Interviewer: What is the target, and where does the binder sit?

Designer: It is an XRE-family helix-turn-helix DNA-binding transcriptional regulator from Bacillota. The site is a hydrophobic patch of helix and strand residues with acidic side chains nearby.

Interviewer: The target sequence is: MAVRNRLKELRHDNRMNQTEFAELLGVNRQLYNRWERQVAQPSVEWVLRISAKLGVPMEQIVYLDDSEPN

The starting 82-residue minibinder is: SNDRMALILLLRLLKLLRSVKSPTARKYYEEVVAAGSDKEKIAKIAERAAKDGELPPDVREKLRKIAREYRELIAREEAAAQ

Predicted complex (target, then binder):
């Protein structure tokens, strides 16, 4: 299984561009871009901060991609 | 890599606990969420849940495996910090 994130969808739900959303989350824009492109994933600590900031459960921010066998 | 593994283990644990429809499983789920990024606390919660007879035996076995993986991750992080 691979970890993926829904940050692009969350950003669009909030009607923000990447600069605005990175500022909202308190993260460096370059790091945010890497997350959105799925070339990196937020740490557990970042996921918790994002969850608290946006008021959404962790499972809406990150998930396991079940397309691969166990 | 350690950050990726921590996230994988957390998501596996939460998915497993969510799959069990019982107040006991829900209690452990909420304890894990409250522990946040504290891997030691999460490992202890998973170990306690693995011994809780109110959970099905197959779930308890999976909890033991996840707890062991958390302990291995903690040990790797401690070794890397030295």
């Amino acid at each position: 299984m691979a970890v993926r994130n829904r940050l692009k969808e969350l950003r669009h739900d909030n009607r923000m561009n990447q600069t605005e959303f990175a500022e909202l989350l308190g993260v460096n824009r370059q790091l945010y871009n890497r997350w959105e492109r799925q070339v990196a994933q937020p740490s557990v600590e970042w996921v918790l901060r994002i969850s608290a900031k946006l008021g959404v459960p962790m499972e809406q921010i990150v998930y396991l991609d079940d397309s691969e066998p166990n | 890599s350690n950050d990726r593994m921590a996230l994988i283990l957390l998501l596996r644990l939460l998915k497993l606990l969510r799959s069990v429809k019982s107040p006991t499983a829900r209690k452990y789920y909420e304890e894990v969420v409250a522990a946040g990024s504290d891997k030691e606390k999460i490992a202890k919660i998973a170990e306690r849940a693995a011994k809780d007879g109110e959970l099905p035996p197959d779930v308890r076995e999976k909890l033991r495996k996840i707890a062991r993986e958390y302990r291995e991750l903690i040990a790797r992080e401690e070794a890397a910090a030295q």

How do they meet?

Designer: Every structure and binding change here comes from computation, not laboratory measurement. On binder helix 1, Leu7, Ile8, Leu10 and Leu11 cover target Val3, Val44, Met58, Val62, Tyr63 and Leu64. Binder Lys15 and Arg18 form salt bridges with target Asp66 and Glu59, respectively, and binder Tyr29 hydrogen-bonds to Glu59.

Interviewer: Each step mutates the parent, the best design so far. Is L7Y+R18N+Y29R+G36I a poorer binder than the start?

Designer: Yes, it is predicted to be far poorer, with no reliable placement. Binder Leu7 loses its compact side chain beside target Val3, Val44 and Val62, and both partners of Glu59 are replaced. No single mutation can be blamed.

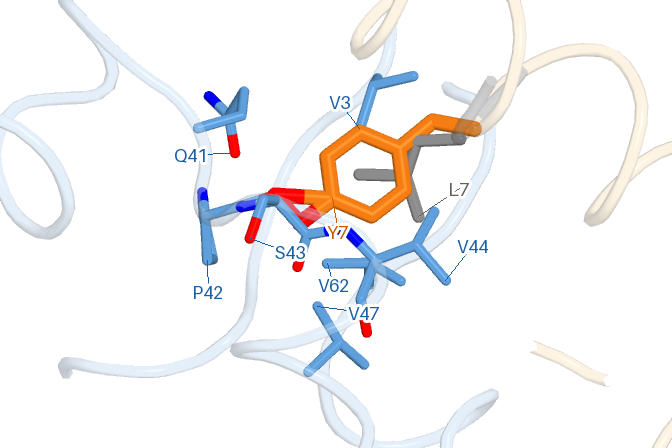
L7Y, old side chain gray and new orange, with target residues including Val3, Val44 and Val62 in blue. Here and below, any dashes link polar atoms that lie close in one sampled model; the text follows the consensus of the predictions, so the two can differ.

Interviewer: Which describes R4Q+L16V: stronger than the parent, or weaker?

Designer: Stronger, by prediction, and it becomes the parent. Binder position 4 grazes target Val3 before and after, and position 16 has no lasting contact, so the contacts don't explain the gain.

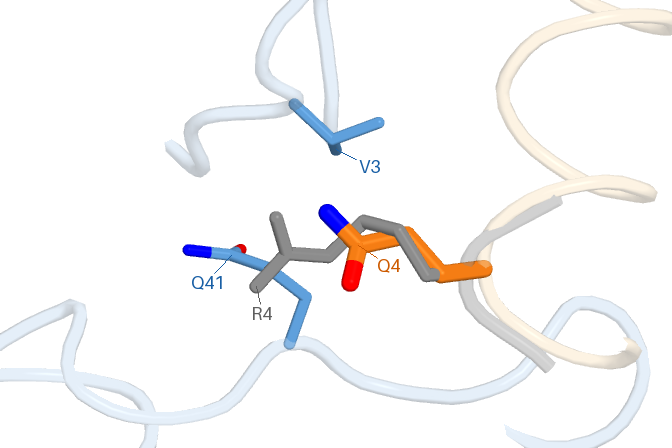
R4Q with target Val3 and Gln41.

Interviewer: How does I8T+R18K+S37A+Y70F look for binding?

Designer: Poor; predicted binding deteriorates. Binder Thr8 keeps target Leu64 but loses Val3, while binder Lys18 and Leu14 both lose target Glu59. Those losses may outweigh the closer fit of binder loop residue Ala37 against target Val44 and Glu45.

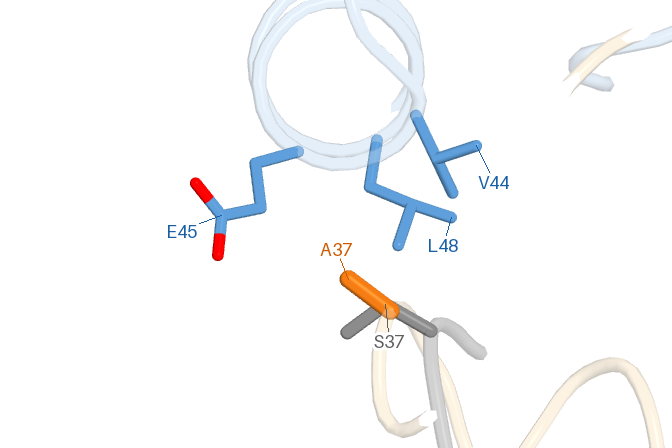
S37A with target Val44, Glu45 and Leu48.

Interviewer: Is L11I a poorer binder than the parent?

Designer: Yes, poorer as modelled. Binder Ile11 still meets target Val62, Tyr63 and Leu64, and binder Ser37 gains a hydrogen bond to target Glu45, but binder Leu14 leaves target Glu59. Branching nearer the backbone may shift how the helix sits.

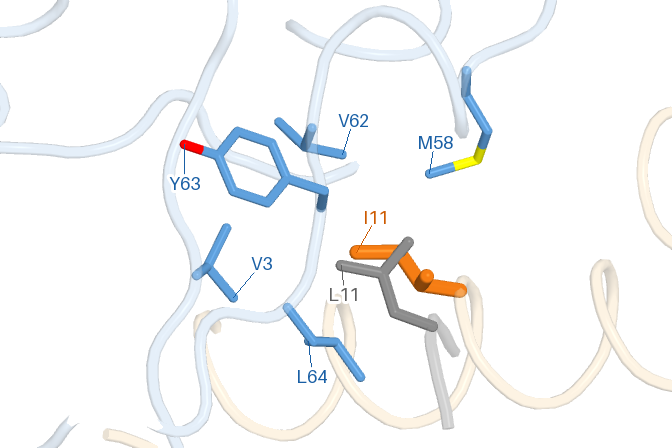
L11I with target Val62, Tyr63 and Leu64.

Interviewer: Is R18M+S37E stronger or weaker?

Designer: Much weaker, in the prediction. Binder Met18 touches target Glu59 but cannot form arginine's salt bridge, and Glu37 brings a negative charge beside target Glu45, where serine was neutral. Both plausibly suit this acidic surface badly.

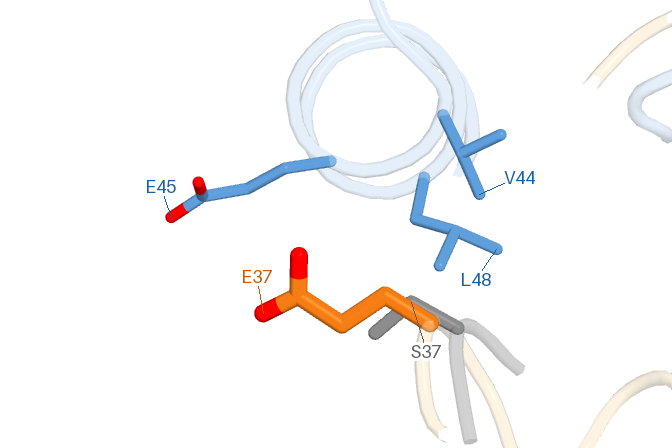
S37E with target Val44, Glu45 and Leu48.

Interviewer: How does K15R look?

Designer: Promising: computed binding improves, and the mutation is carried forward. In the parent, binder Lys15 no longer holds a steady contact. Arg15 bridges to target Asp66 and rests on Leu64, probably helped by its longer reach and broad charged group.

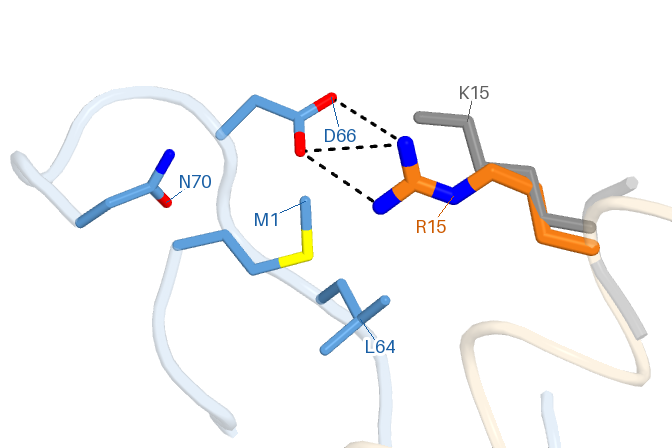
K15R with target Met1, Leu64 and Asp66.

Interviewer: Does A6I+L10I+L14Y+R18E bind more poorly than this parent?

Designer: Yes, far more poorly by prediction. Binder Ile6 closes onto target Val44, and positions 10 and 14 keep their partners. However, Glu18 turns the salt bridge with target Glu59 into a meeting of like charges, a likely contributor. Binder Ser37 also loses target Glu45.

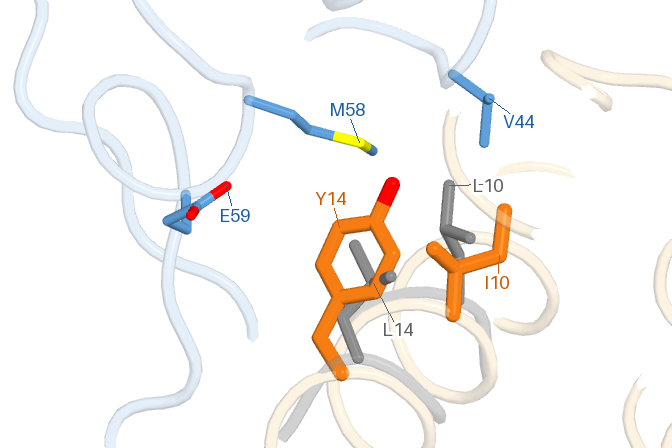
L10I+L14Y with target Val44, Met58 and Glu59.

Interviewer: Which is L11W+R15F+G36L+S37F, stronger or weaker?

Designer: It is expected to be much weaker, and its position is uncertain. Every replacement is bulky and hydrophobic. Binder Trp11 may crowd the target strands that leucine fits, and Phe15 cannot form a salt bridge with target Asp66.

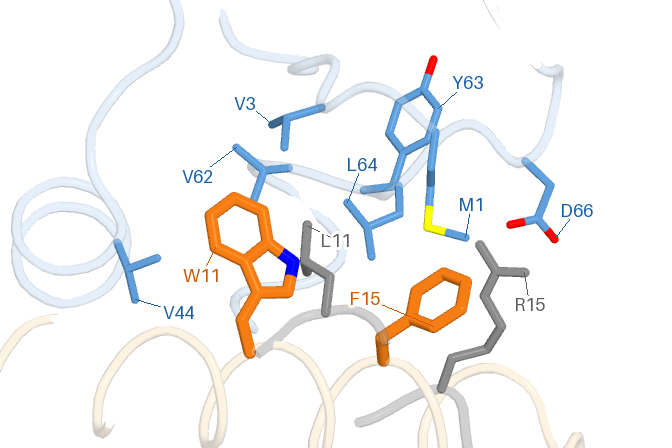
L11W+R15F with target Val62, Tyr63, Leu64 and Asp66.

Interviewer: How does L13A+L14Q+R26E+A80E look for binding?

Designer: Promising: modelled binding improves, making this the parent. Binder Gln14 only brushes target Met58, which leucine lay against, and binder Ser37 now meets target Val44. The other mutated positions make no lasting contact, so the source of the gain is unclear.

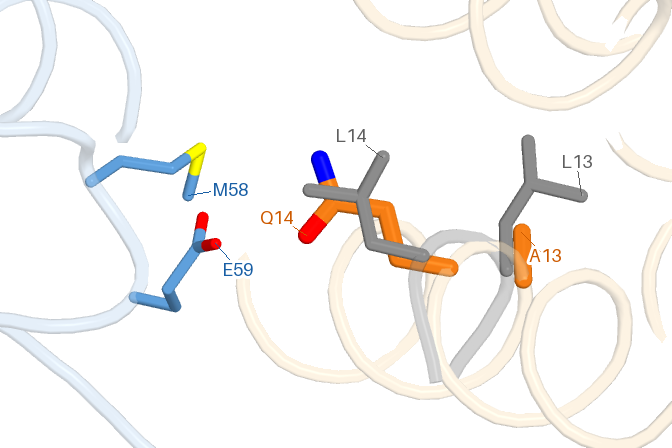
L13A+L14Q with target Met58 and Glu59.

Interviewer: Is I8M+L11F a poorer binder?

Designer: Yes, far poorer as computed, with no dependable binding mode. In the parent, binder Ile8 and Leu11 share target Val3, and Leu11 also spans Val62, Tyr63 and Leu64. A rigid ring may not fit there, though Met8 could contribute.

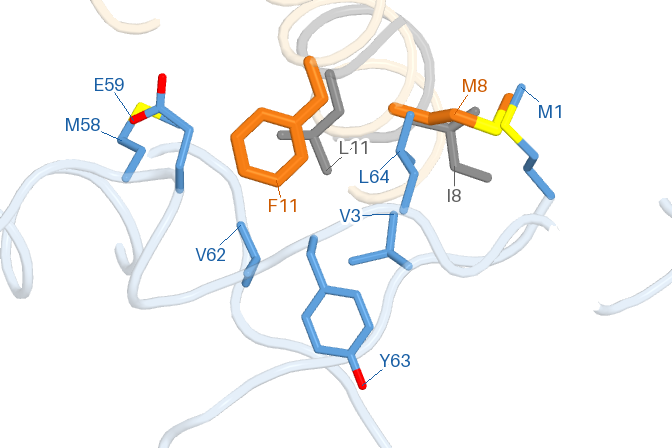
I8M+L11F with target Val3, Val62, Tyr63 and Leu64.

Interviewer: Is Q4F stronger than the parent, or weaker?

Designer: Much weaker by prediction, and no convincing complex emerges. Binder Gln4 only skims target Val3, so lost contacts hardly explain it. Perhaps a large hydrophobic group here disturbs how helix 1 docks.

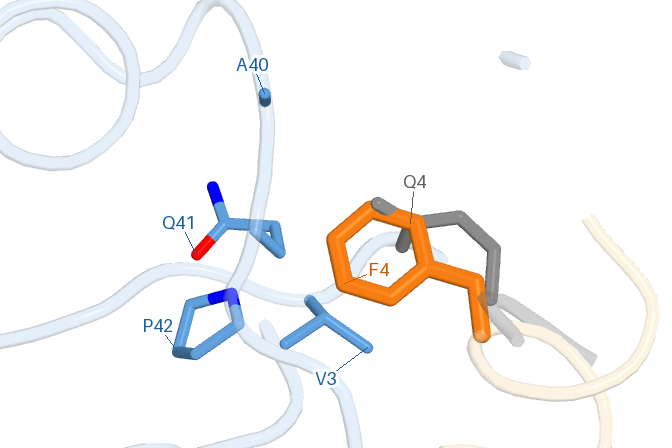
Q4F laid onto the parent's pose, with target Val3, Ala40, Gln41 and Pro42.

Interviewer: How does D3E+R15K look?

Designer: Poor; predicted binding falls sharply. Binder Glu3 meets target Ser43 as aspartate does, but Lys15 loses target Leu64 and Asp66, and binder Leu11 slips off target Val3. Losing arginine probably accounts for part of the drop.

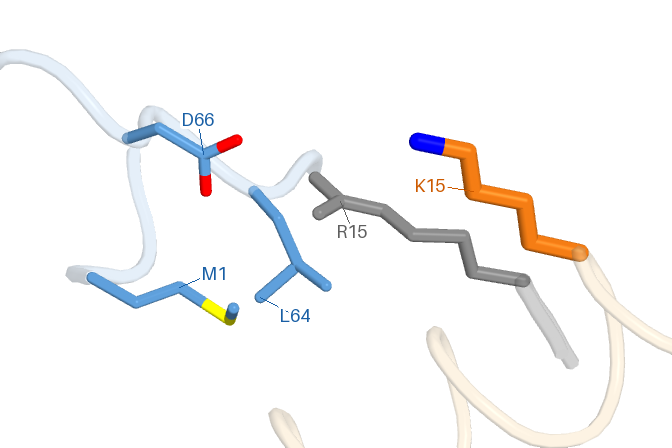
R15K with target Met1, Leu64 and Asp66.

Interviewer: Is L7F+G36F a poorer binder than the parent?

Designer: Yes, it is modelled as far poorer and cannot be placed reliably. Binder Leu7 nestles among target Val3, Val44 and Val62, while loop Gly36 just reaches target Val44 and Leu48. Either spot may lack room for a ring.

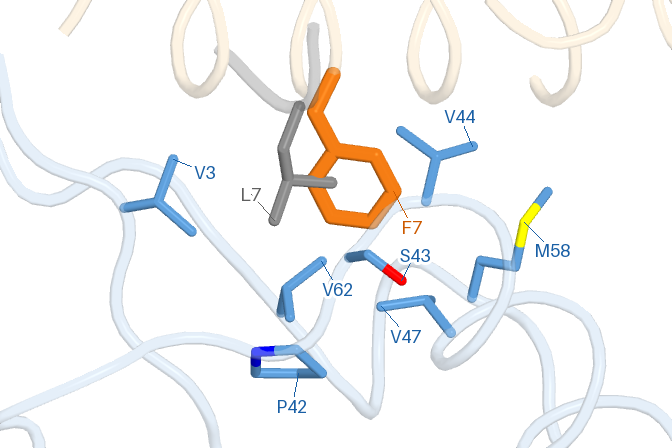
L7F with target Val3, Val44, Val47 and Val62.

Interviewer: Which describes R15K+A25G+R48E+E80A: stronger or weaker?

Designer: Weaker, as predicted. Binder Lys15 makes only glancing contact with target Asp66, losing arginine's salt bridge and its hold on Leu64. The other mutations have no steady target partners, though they could act through the binder's fold.

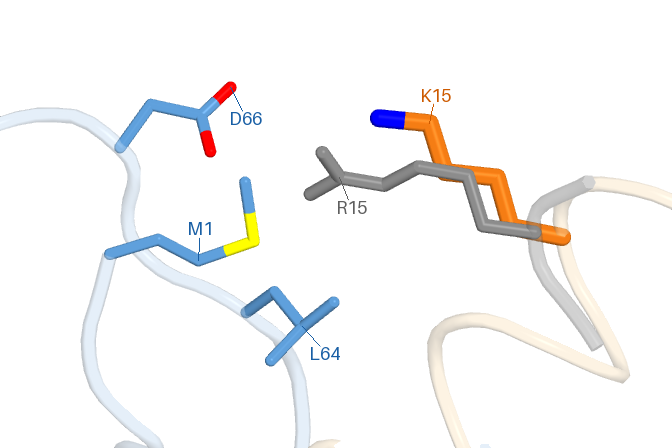
R15K with target Met1, Leu64 and Asp66.

Interviewer: How does Q4L+R12L look for binding?

Designer: Poor; computed binding deteriorates greatly, leaving the arrangement uncertain. This step removes binder Arg12, which lies against target Met1, and again makes position 4 hydrophobic. That echoes Q4F, but either mutation could be responsible.

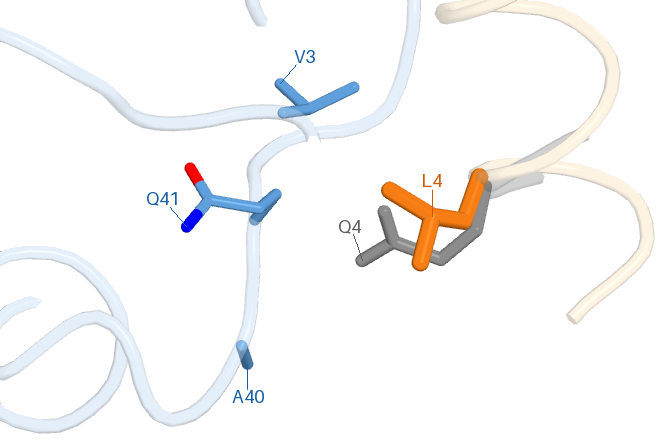
Q4L laid onto the parent's pose, with target Val3, Ala40 and Gln41.

Interviewer: Is R15H a poorer binder?

Designer: Yes, far poorer by prediction, with no trustworthy pose. Histidine is shorter and mostly uncharged, so it presumably cannot replace binder Arg15 along target Leu64 or in the bridge to Asp66.

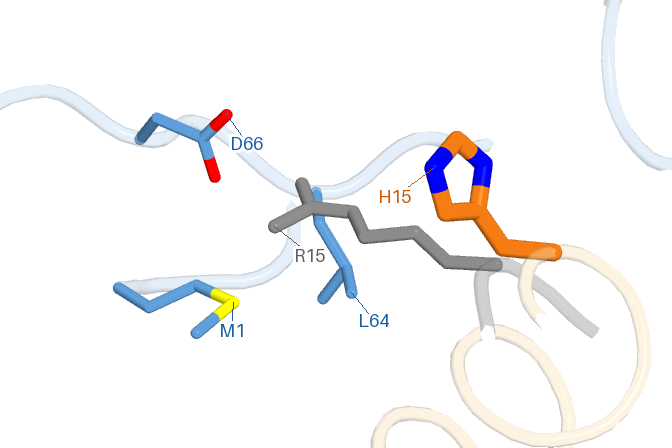
R15H with target Met1, Leu64 and Asp66.

Interviewer: Which design is best overall?

Designer: The one carrying R4Q+L13A+L14Q+K15R+L16V+R26E+A80E. It is predicted to bind far better than the start, with a confidently modelled interface. Its sequence is: SNDQMALILLLRAQRVLRSVKSPTAEKYYEEVVAAGSDKEKIAKIAERAAKDGELPPDVREKLRKIAREYRELIAREEAEAQ

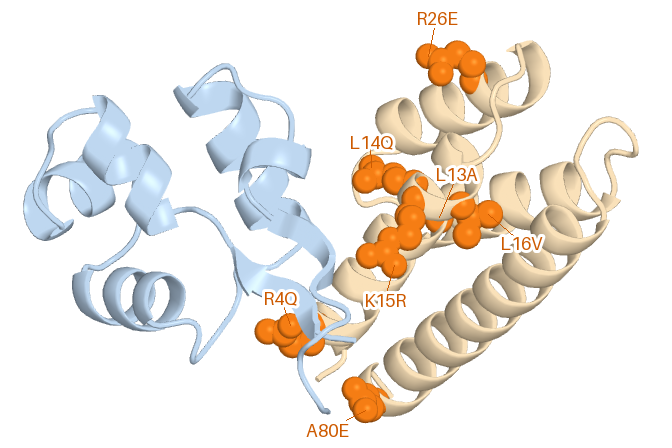
The final complex, target pale blue and binder pale orange, with side chains that differ from the start as orange spheres.

Interviewer: What does this target want from a binder?

Designer: The predictions favor an aliphatic face on helix 1, with Leu7, Ile8, Leu10 and Leu11 covering target Val3, Val44, Met58 and Val62 through Leu64. At position 11, even isoleucine does worse.

They also favor arginines facing the target's acids: binder Arg15 for Asp66 and Arg18 for Glu59. Single mutations show arginine outperforming lysine and histidine at 15, whereas the case for 18 rests on combined mutations. Binder Asp3, Arg12 and Ser37 add contacts with target Ser43, Met1 and Val44, respectively.

The predictions argue for keeping binder position 4 polar, most clearly against phenylalanine. Less certainly, since these mutations always come with others, they favor avoiding aromatic rings at 7 and 11, bulky residues at 36 and 37, and acidic side chains facing target Glu45 or Glu59.